# Fitting a minibinder to a Paracoccus DUF306 domain

How can a small protein grip a surface that water already suits? This site on a DUF306 domain-containing protein from Paracoccus mixes serines, threonines and arginines with a few hydrophobic side chains, spread over strands and loops. A binder must make up for the water it strips from each polar group.

Target sequence: MRKLILALTLGLAACGAESDETAQIAGEYTLIAVEGVEVSGQPTLRIAEDGAVSGQGPCNLFTGQNRAALPALDLGALATTRRACLQEGGEHAFFQALGAVREARREGDELVMTGPDVTIRWRAATQ

Starting binder, 63 residues: QPYYSVLKSEEDFKRFIDNLKDFYGDDLTIDPSLKREGDTLIMKAVIVDKNGNVYTFDQRLPQ

Here is the predicted structure of the unmutated complex.
């Protein structure tokens, strides 16, 4: 049995898809939308393989750590700068949405984050 | 409950600053400061990006 399993692992790179979800989700993103929320600017997100996150909100920079194992999300409270902004630009709702997502799924060149009452869509950086 | 982290220690503040440096590298200039006034830890940072945008952090933590 173990020898046959080893022979199968020589054939196709599809083996270990469960461990590869981190590699599929880690990366750099720009915001497409927070569903039902107007968000100004071009927010960004970096997800590191170790679960560290960082980015630009509508106004402030943020950092955090995923407290769950990908594809599960638990970003909790993010550390943010507290710059005064001419327009808030949906920043409060944007950070609330990030704190509420519970799962990420890679869908082609998009990352979709979902929670009970929240959906966030991101465009993956192709470079 | 706030949507952002209330930092609870010097180590949390250092991690916040280190995370910004690790993700943004030379694109940010960061001037952190940490001082005590009586029983209060004062954690501040002034951050400037390459476009001259200024970001601030200021948290006071009772000990």
């Amino acid at each position: 049995m173990r020898k046959l399993i080893l022979a199968l692992t020589l054939g196709l790179a599809a083996c270990g898809a469960e461990s590869d979800e981190t590699a599929q989700i880690a990366g750099e993103y720009t915001l497409i939308a927070v569903e039902g929320v107007e968000v100004s600017g071009q927010p960004t997100l970096r997800i590191a393989e170790d679960g560290a996150v960082s980015g630009q909100g509508p106004c402030n920079l943020f950092t955090g750590q995923n407290r769950a194992a990908l594809p599960a999300l638990d970003l909790g409270a993010l550390a943010t700068t507290r710059r005064a902004c001419l327009q808030e630009g949906g920043e409060h709702a944007f950070f609330q949405a990030l704190g509420a997502v519970r799962e990420a799924r890679r869908e082609g060149d998009e990352l979709v984050m979902t929670g009970p009452d929240v959906t966030i869509r991101w465009r993956a950086a192709t470079q | 409950q706030p949507y952002y982290s209330v930092l609870k220690s010097e180590e949390d503040f250092k991690r916040f600053i280190d995370n910004l440096k690790d993700f943004y590298g030379d694109d940010l200039t960061i001037d952190p400061s940490l001082k005590r006034e009586g029983d209060t830890l004062i954690m501040k940072a002034v951050i400037v990006d390459k476009n001259g945008n200024v970001y601030t952090f200021d948290q006071r933590l009772p000990q």

None of these binders was made or tested, so all structures and outcomes are predictions. Each round alters the template, meaning the best design so far, and changes carry forward only if they improve on it. Residues belong to the binder unless marked as the target's.

## Strand 3 and the N-terminal loop

Q: How does D to G at position 58, in strand 3, fare against the template?

A: About equally, by prediction. D58 only grazes target R82, while G58 makes a backbone hydrogen bond to it. Elsewhere F16 loses contact with target T80, so gain and loss may cancel.

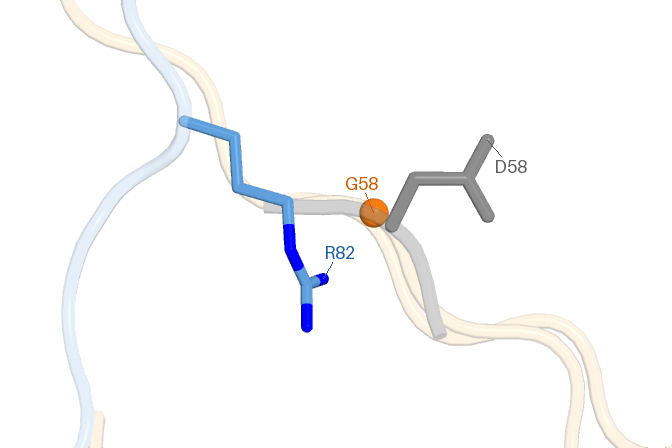
D to G at position 58 beside target R82, with the old side chain gray, the new one orange and target residues blue. Dashes in these pictures mark polar contacts in a single prediction; a bond that most other predictions lack is treated as absent in the text.

Q: Does Y to I at position 3, in the loop, compromise recognition of the target?

A: No, predicted recognition is essentially unaffected. Both side chains rest against target H92, F95 and Q96, suggesting that a ring is optional here. I3 adds a backbone hydrogen bond with target L78, while F23 loses one to target R46.

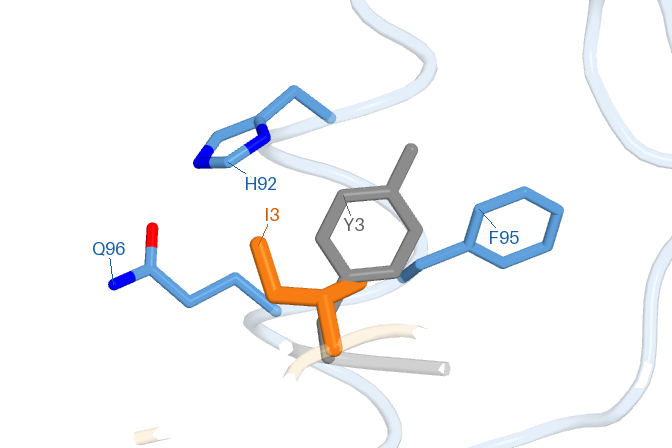
Y to I at position 3, with target H92, F95 and Q96.

Q: What does Y to V at position 55, in strand 3, do to affinity?

A: It reduces predicted affinity. Y55 hydrogen-bonds to target Q56 and lies against target N60, L61, T81 and R83. The valine variant cannot be placed reliably, perhaps because so short a side chain cannot span that patch.

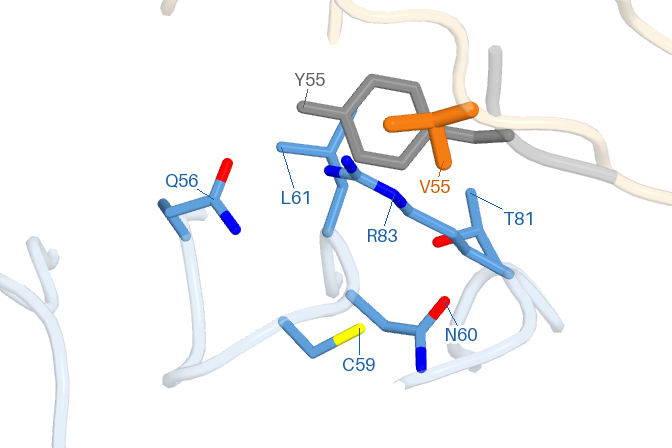
Y to V at position 55, with target Q56, N60, L61, T81 and R83.

Q: How does Y to W at loop position 4 compare with the template?

A: It is predicted to fare about equally. Y4 leans on target R82, whereas the larger tryptophan only brushes target L78, T80 and R82. The extra ring surface apparently finds little to cover.

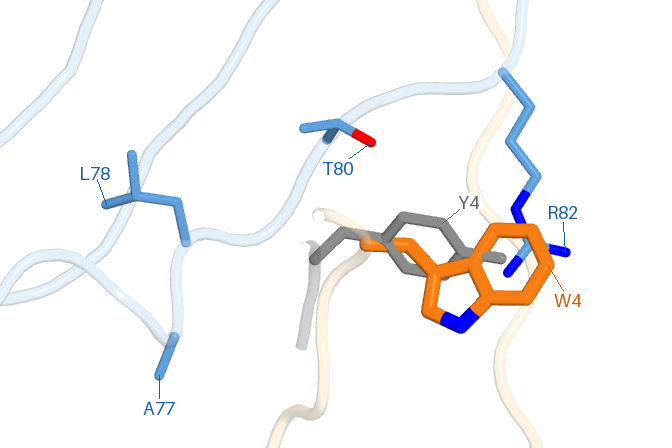
Y to W at position 4, with target A77, L78, T80 and R82.

Q: Does N to Y at position 53, in strand 3, compromise recognition?

A: No, computed recognition holds steady. N53 sits against target R83, and tyrosine hardly reaches it. Aromatic rings can stack on arginine, but this one does not appear to.

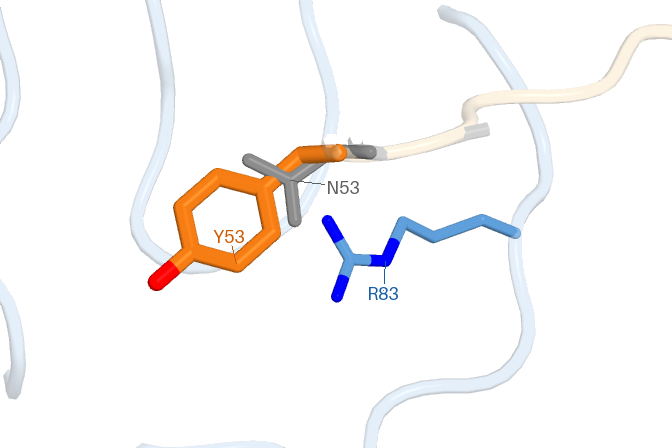
N to Y at position 53, with target R83.

Q: What do two loop changes, Y to H at position 4 and L to M at position 7, do to affinity?

A: They leave predicted affinity about where it was. H4 trades tyrosine's packing on target R82 for glancing contact with target L78 and R82, and position 7 skims target A79 either way. Elsewhere F23 gains target E28 but loses its bond to target R46, and F16 leaves target T80.

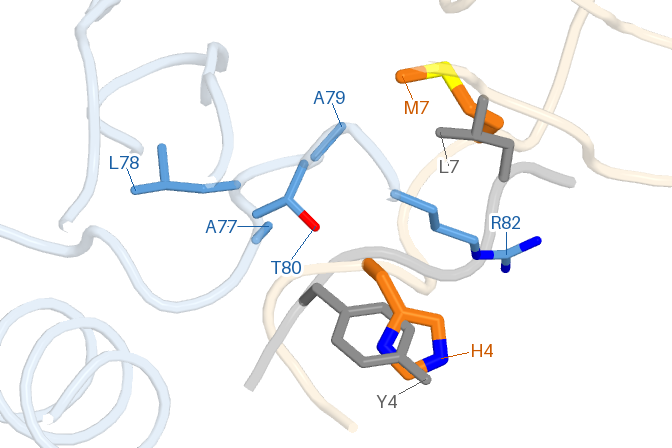
Y to H at position 4 and L to M at position 7, with target L78, A79 and R82.

Q: How does V to E at position 54, in strand 3, fare?

A: About as well as the template, in the prediction. Both residues only graze target R83, so the new negative charge seems to form no useful salt bridge.

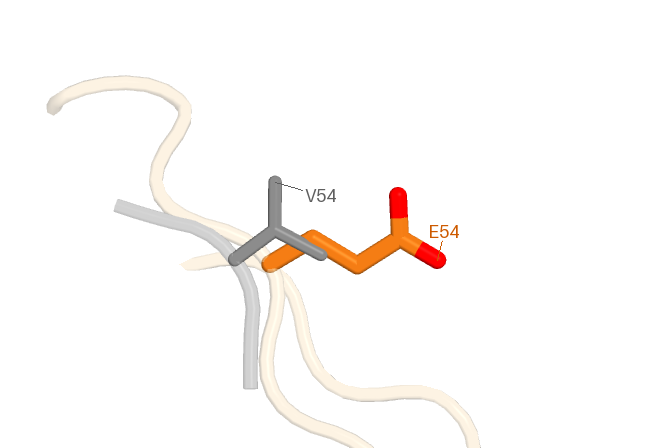
V to E at position 54, with no target residue near enough to draw.

Q: Does Y to K at position 55 compromise recognition?

A: Yes, predicted recognition is severely compromised. No dependable binding arrangement emerges, so lysine's contacts are unknown. It plausibly gives up the ring's broad packing while also bringing positive charge near target R83.

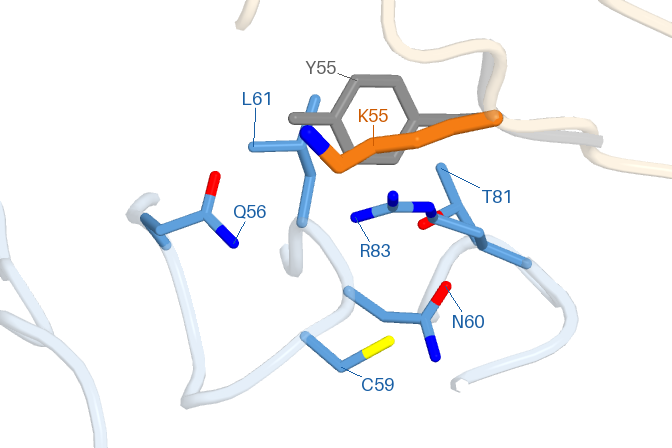
Y to K at position 55, with target Q56, N60, L61, T81 and R83.

Q: What does S to P at loop position 5 do to affinity?

A: It lowers expected affinity. S5 touches target A77 and shares a backbone hydrogen bond with target L78. Proline lacks an amide hydrogen and restricts the backbone, either of which could upset that pairing, though the variant's placement is too uncertain to tell.

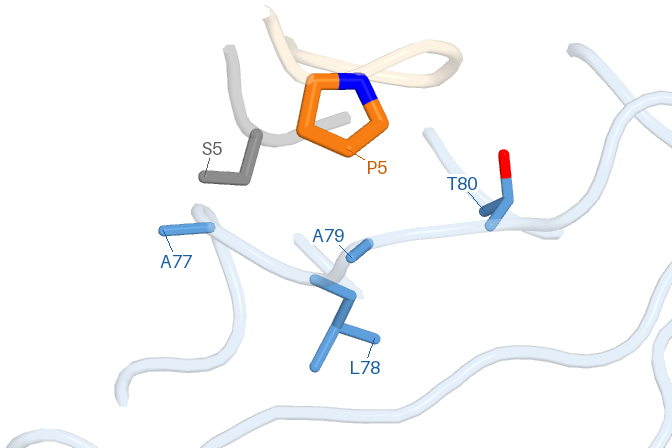
S to P at position 5, with target A77, L78, A79 and T80.

## Helix 1 and the N-terminal loop

Q: How does Y to F at position 24, in helix 1, fare against the template?

A: It is predicted to fare better, and becomes the template. Y24 rests on target G55 and hydrogen-bonds to the backbone of target G55 and Q56. F24 gives up those bonds, keeps the packing and adds target L61. The hydroxyl's bonds may not have repaid the cost of removing it from water.

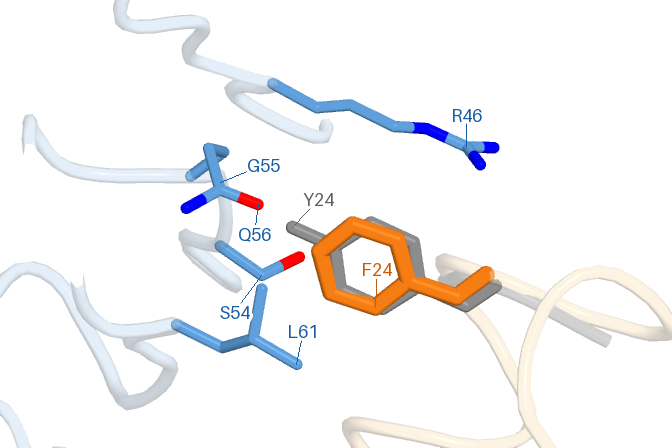
Y to F at position 24, with target G55, Q56 and L61.

Q: Do P to N at position 2 and Y to N at position 4, both in the loop, compromise recognition?

A: No, predicted recognition improves, and both carry forward. Position 2 has no lasting target contact before or after. In this template Y4 lies against target A79, T80 and R82, hydrogen-bonding to the last, whereas N4 rests on target L78. F23 also shifts onto target G55. The contacts do not clearly explain the gain, and neither change can be credited alone.

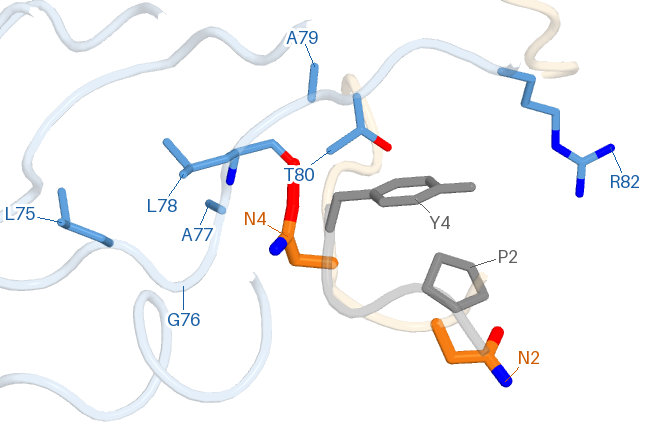
P to N at position 2 and Y to N at position 4, with target L78, A79, T80 and R82.

Q: What does D to K at position 22, in helix 1, do to affinity?

A: It reduces computed affinity. Either residue only brushes target R46, but charges act at a distance, so attraction may have become repulsion. N19 also loses its hydrogen bond to target T63.

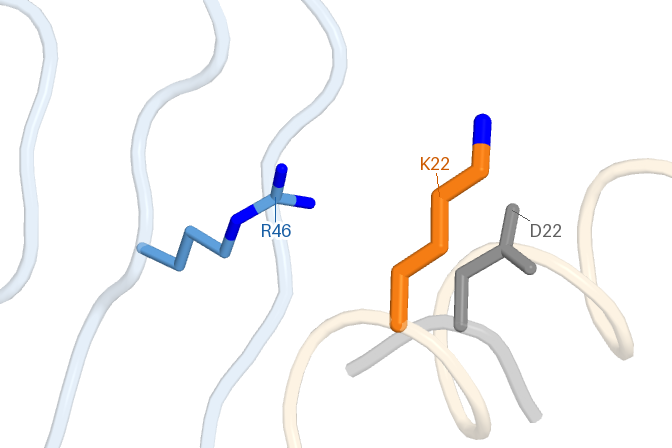
D to K at position 22, with target R46.

## Helix 1, strand 3 and the N-terminus

Q: How do F to Y at position 16, in helix 1, and T to H at position 56, in strand 3, fare together?

A: Far worse than the template, by prediction. Y16 keeps phenylalanine's contacts with target T63 and A79, and H56 keeps the backbone bond with target R82, leaving the drop unexplained. Burying a hydroxyl or losing strand-favoring threonine could be costly, but this round cannot separate the two.

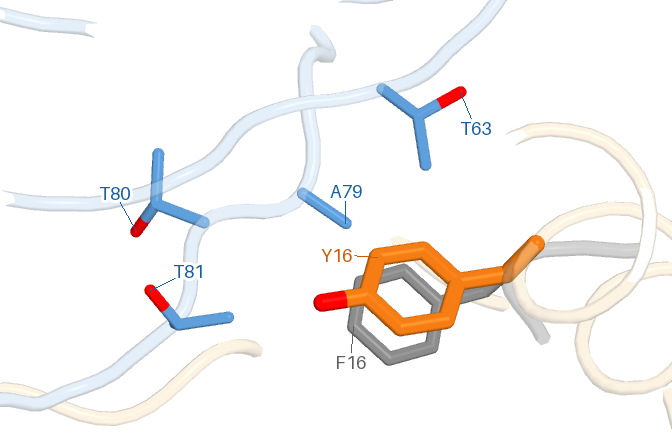
F to Y at position 16, with target T63, A79, T80 and T81.

Q: Does F to Y at position 24 compromise recognition?

A: Yes, modelled recognition suffers. Tyrosine regains its bonds to the backbone of target G55 and Q56 and, like F24, covers target G55 and L61. With that packing shared, the hydroxyl itself looks like the liability.

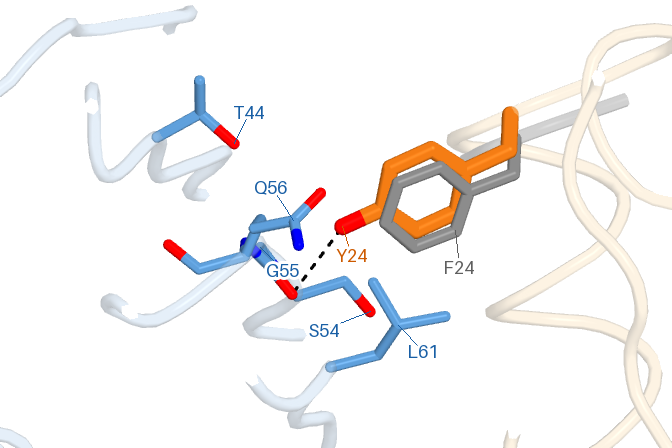
F to Y at position 24, with target G55, Q56 and L61.

Q: What does Q to N at position 1, the tip of the loop, do to affinity?

A: It leaves predicted affinity essentially alone. Neither amide settles on the target, and a new contact between V6 and target L78 brings no evident benefit.

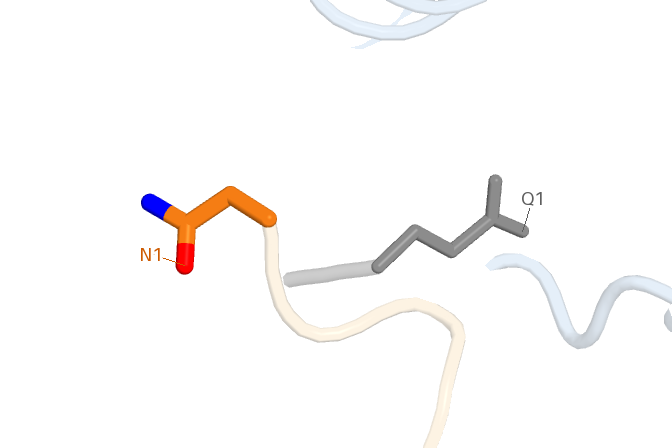
Q to N at position 1, with the old binder overlaid on the new pose and no target residue near enough to draw.

Q: How does Y to L at position 55 compare with the template?

A: It is predicted to fare worse. Leucine still meets target L61, T81 and R83 but loses target N60. Taken with valine and lysine, this suggests the patch prefers tyrosine's broad, flat shape, and that hydrophobicity alone is insufficient.

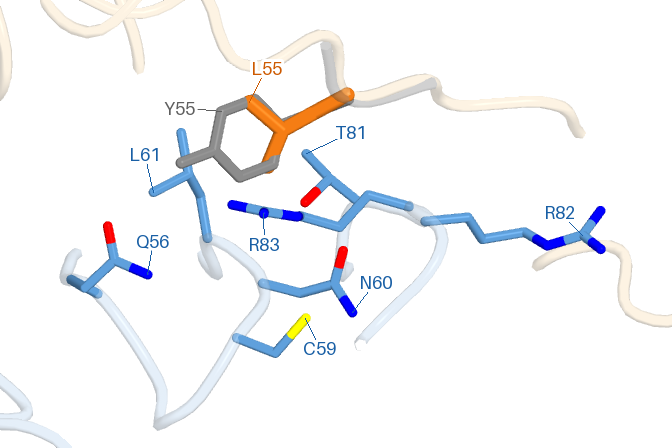
Y to L at position 55, with target N60, L61, T81 and R83.

Q: Does F to M at position 16 compromise recognition?

A: No, predicted recognition improves greatly, and this becomes the template. M16 keeps target T63 and releases target A79. N19 leaves target T63 for a backbone hydrogen bond to target S54, F23 gains target T44 and L45, and L20 loses target L61. Slimmer, more flexible methionine may let the helix settle better across the target's strands.

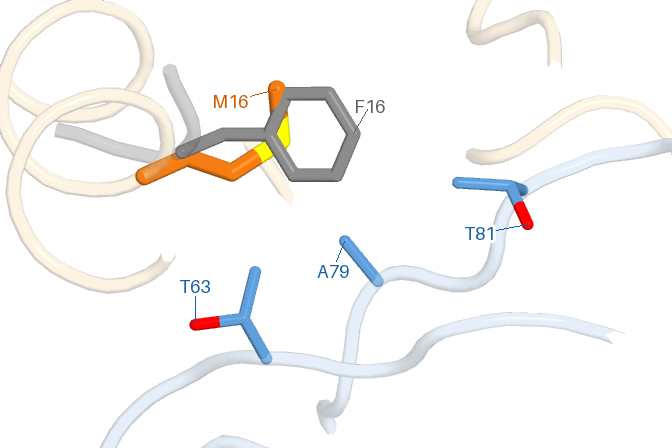
F to M at position 16, with target T63, A79 and T81.

Q: What does L to M at position 20, in helix 1, do to affinity?

A: It sharply reduces predicted affinity. M20 keeps leucine's contact with target T63 and adds target L61, while Y3 gains target F95. However, N19 loses its bond to target S54, and target Q56 loses both F24's packing and Y55's hydrogen bond. The longer side chain may displace its neighbors.

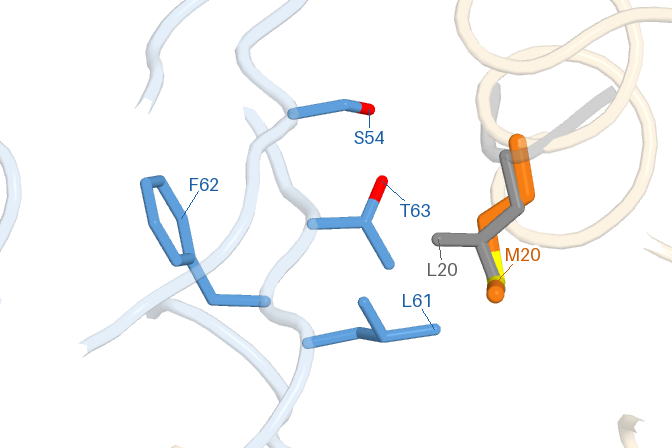
L to M at position 20, with target S54, L61, F62 and T63.

## The whole interface

The best design combines P to N at position 2, Y to N at position 4, F to M at position 16 and Y to F at position 24. It is predicted to fare far better than the start, with a confidently modelled interface.

Final sequence: QNYNSVLKSEEDFKRMIDNLKDFFGDDLTIDPSLKREGDTLIMKAVIVDKNGNVYTFDQRLPQ

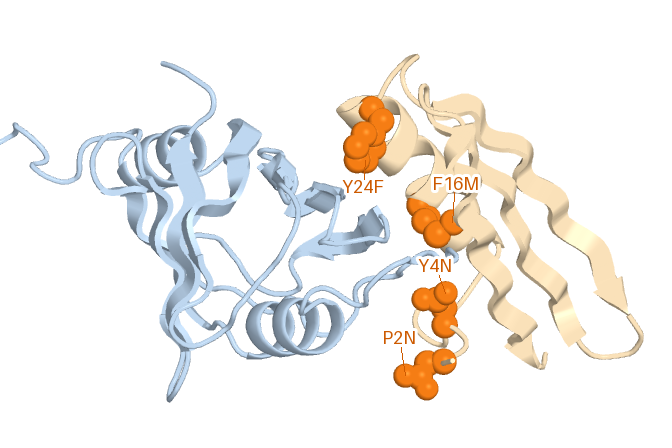
The final complex, with the target pale blue, the binder pale orange and side chains that differ from the start as orange spheres.

The predictions favor a largely nonpolar helix face: methionine at 16 and leucine at 20 against target T63, and phenylalanine at 24 over target G55, Q56 and L61. F23 spreads across the target's strands and N19 bonds to target S54, though neither was varied. On strand 3 they favor tyrosine at 55, reaching target Q56, N60, L61, T81 and R83, beside a backbone bond from position 56 to target R82. Loop positions 3 and 4 tolerate several side chains, and asparagines at 2 and 4 are favored as a pair.

The predictions argue against valine, leucine or lysine at 55, a hydroxyl on the ring at 24, methionine at 20, lysine at 22, proline at 5, and tyrosine at 16 combined with histidine at 56.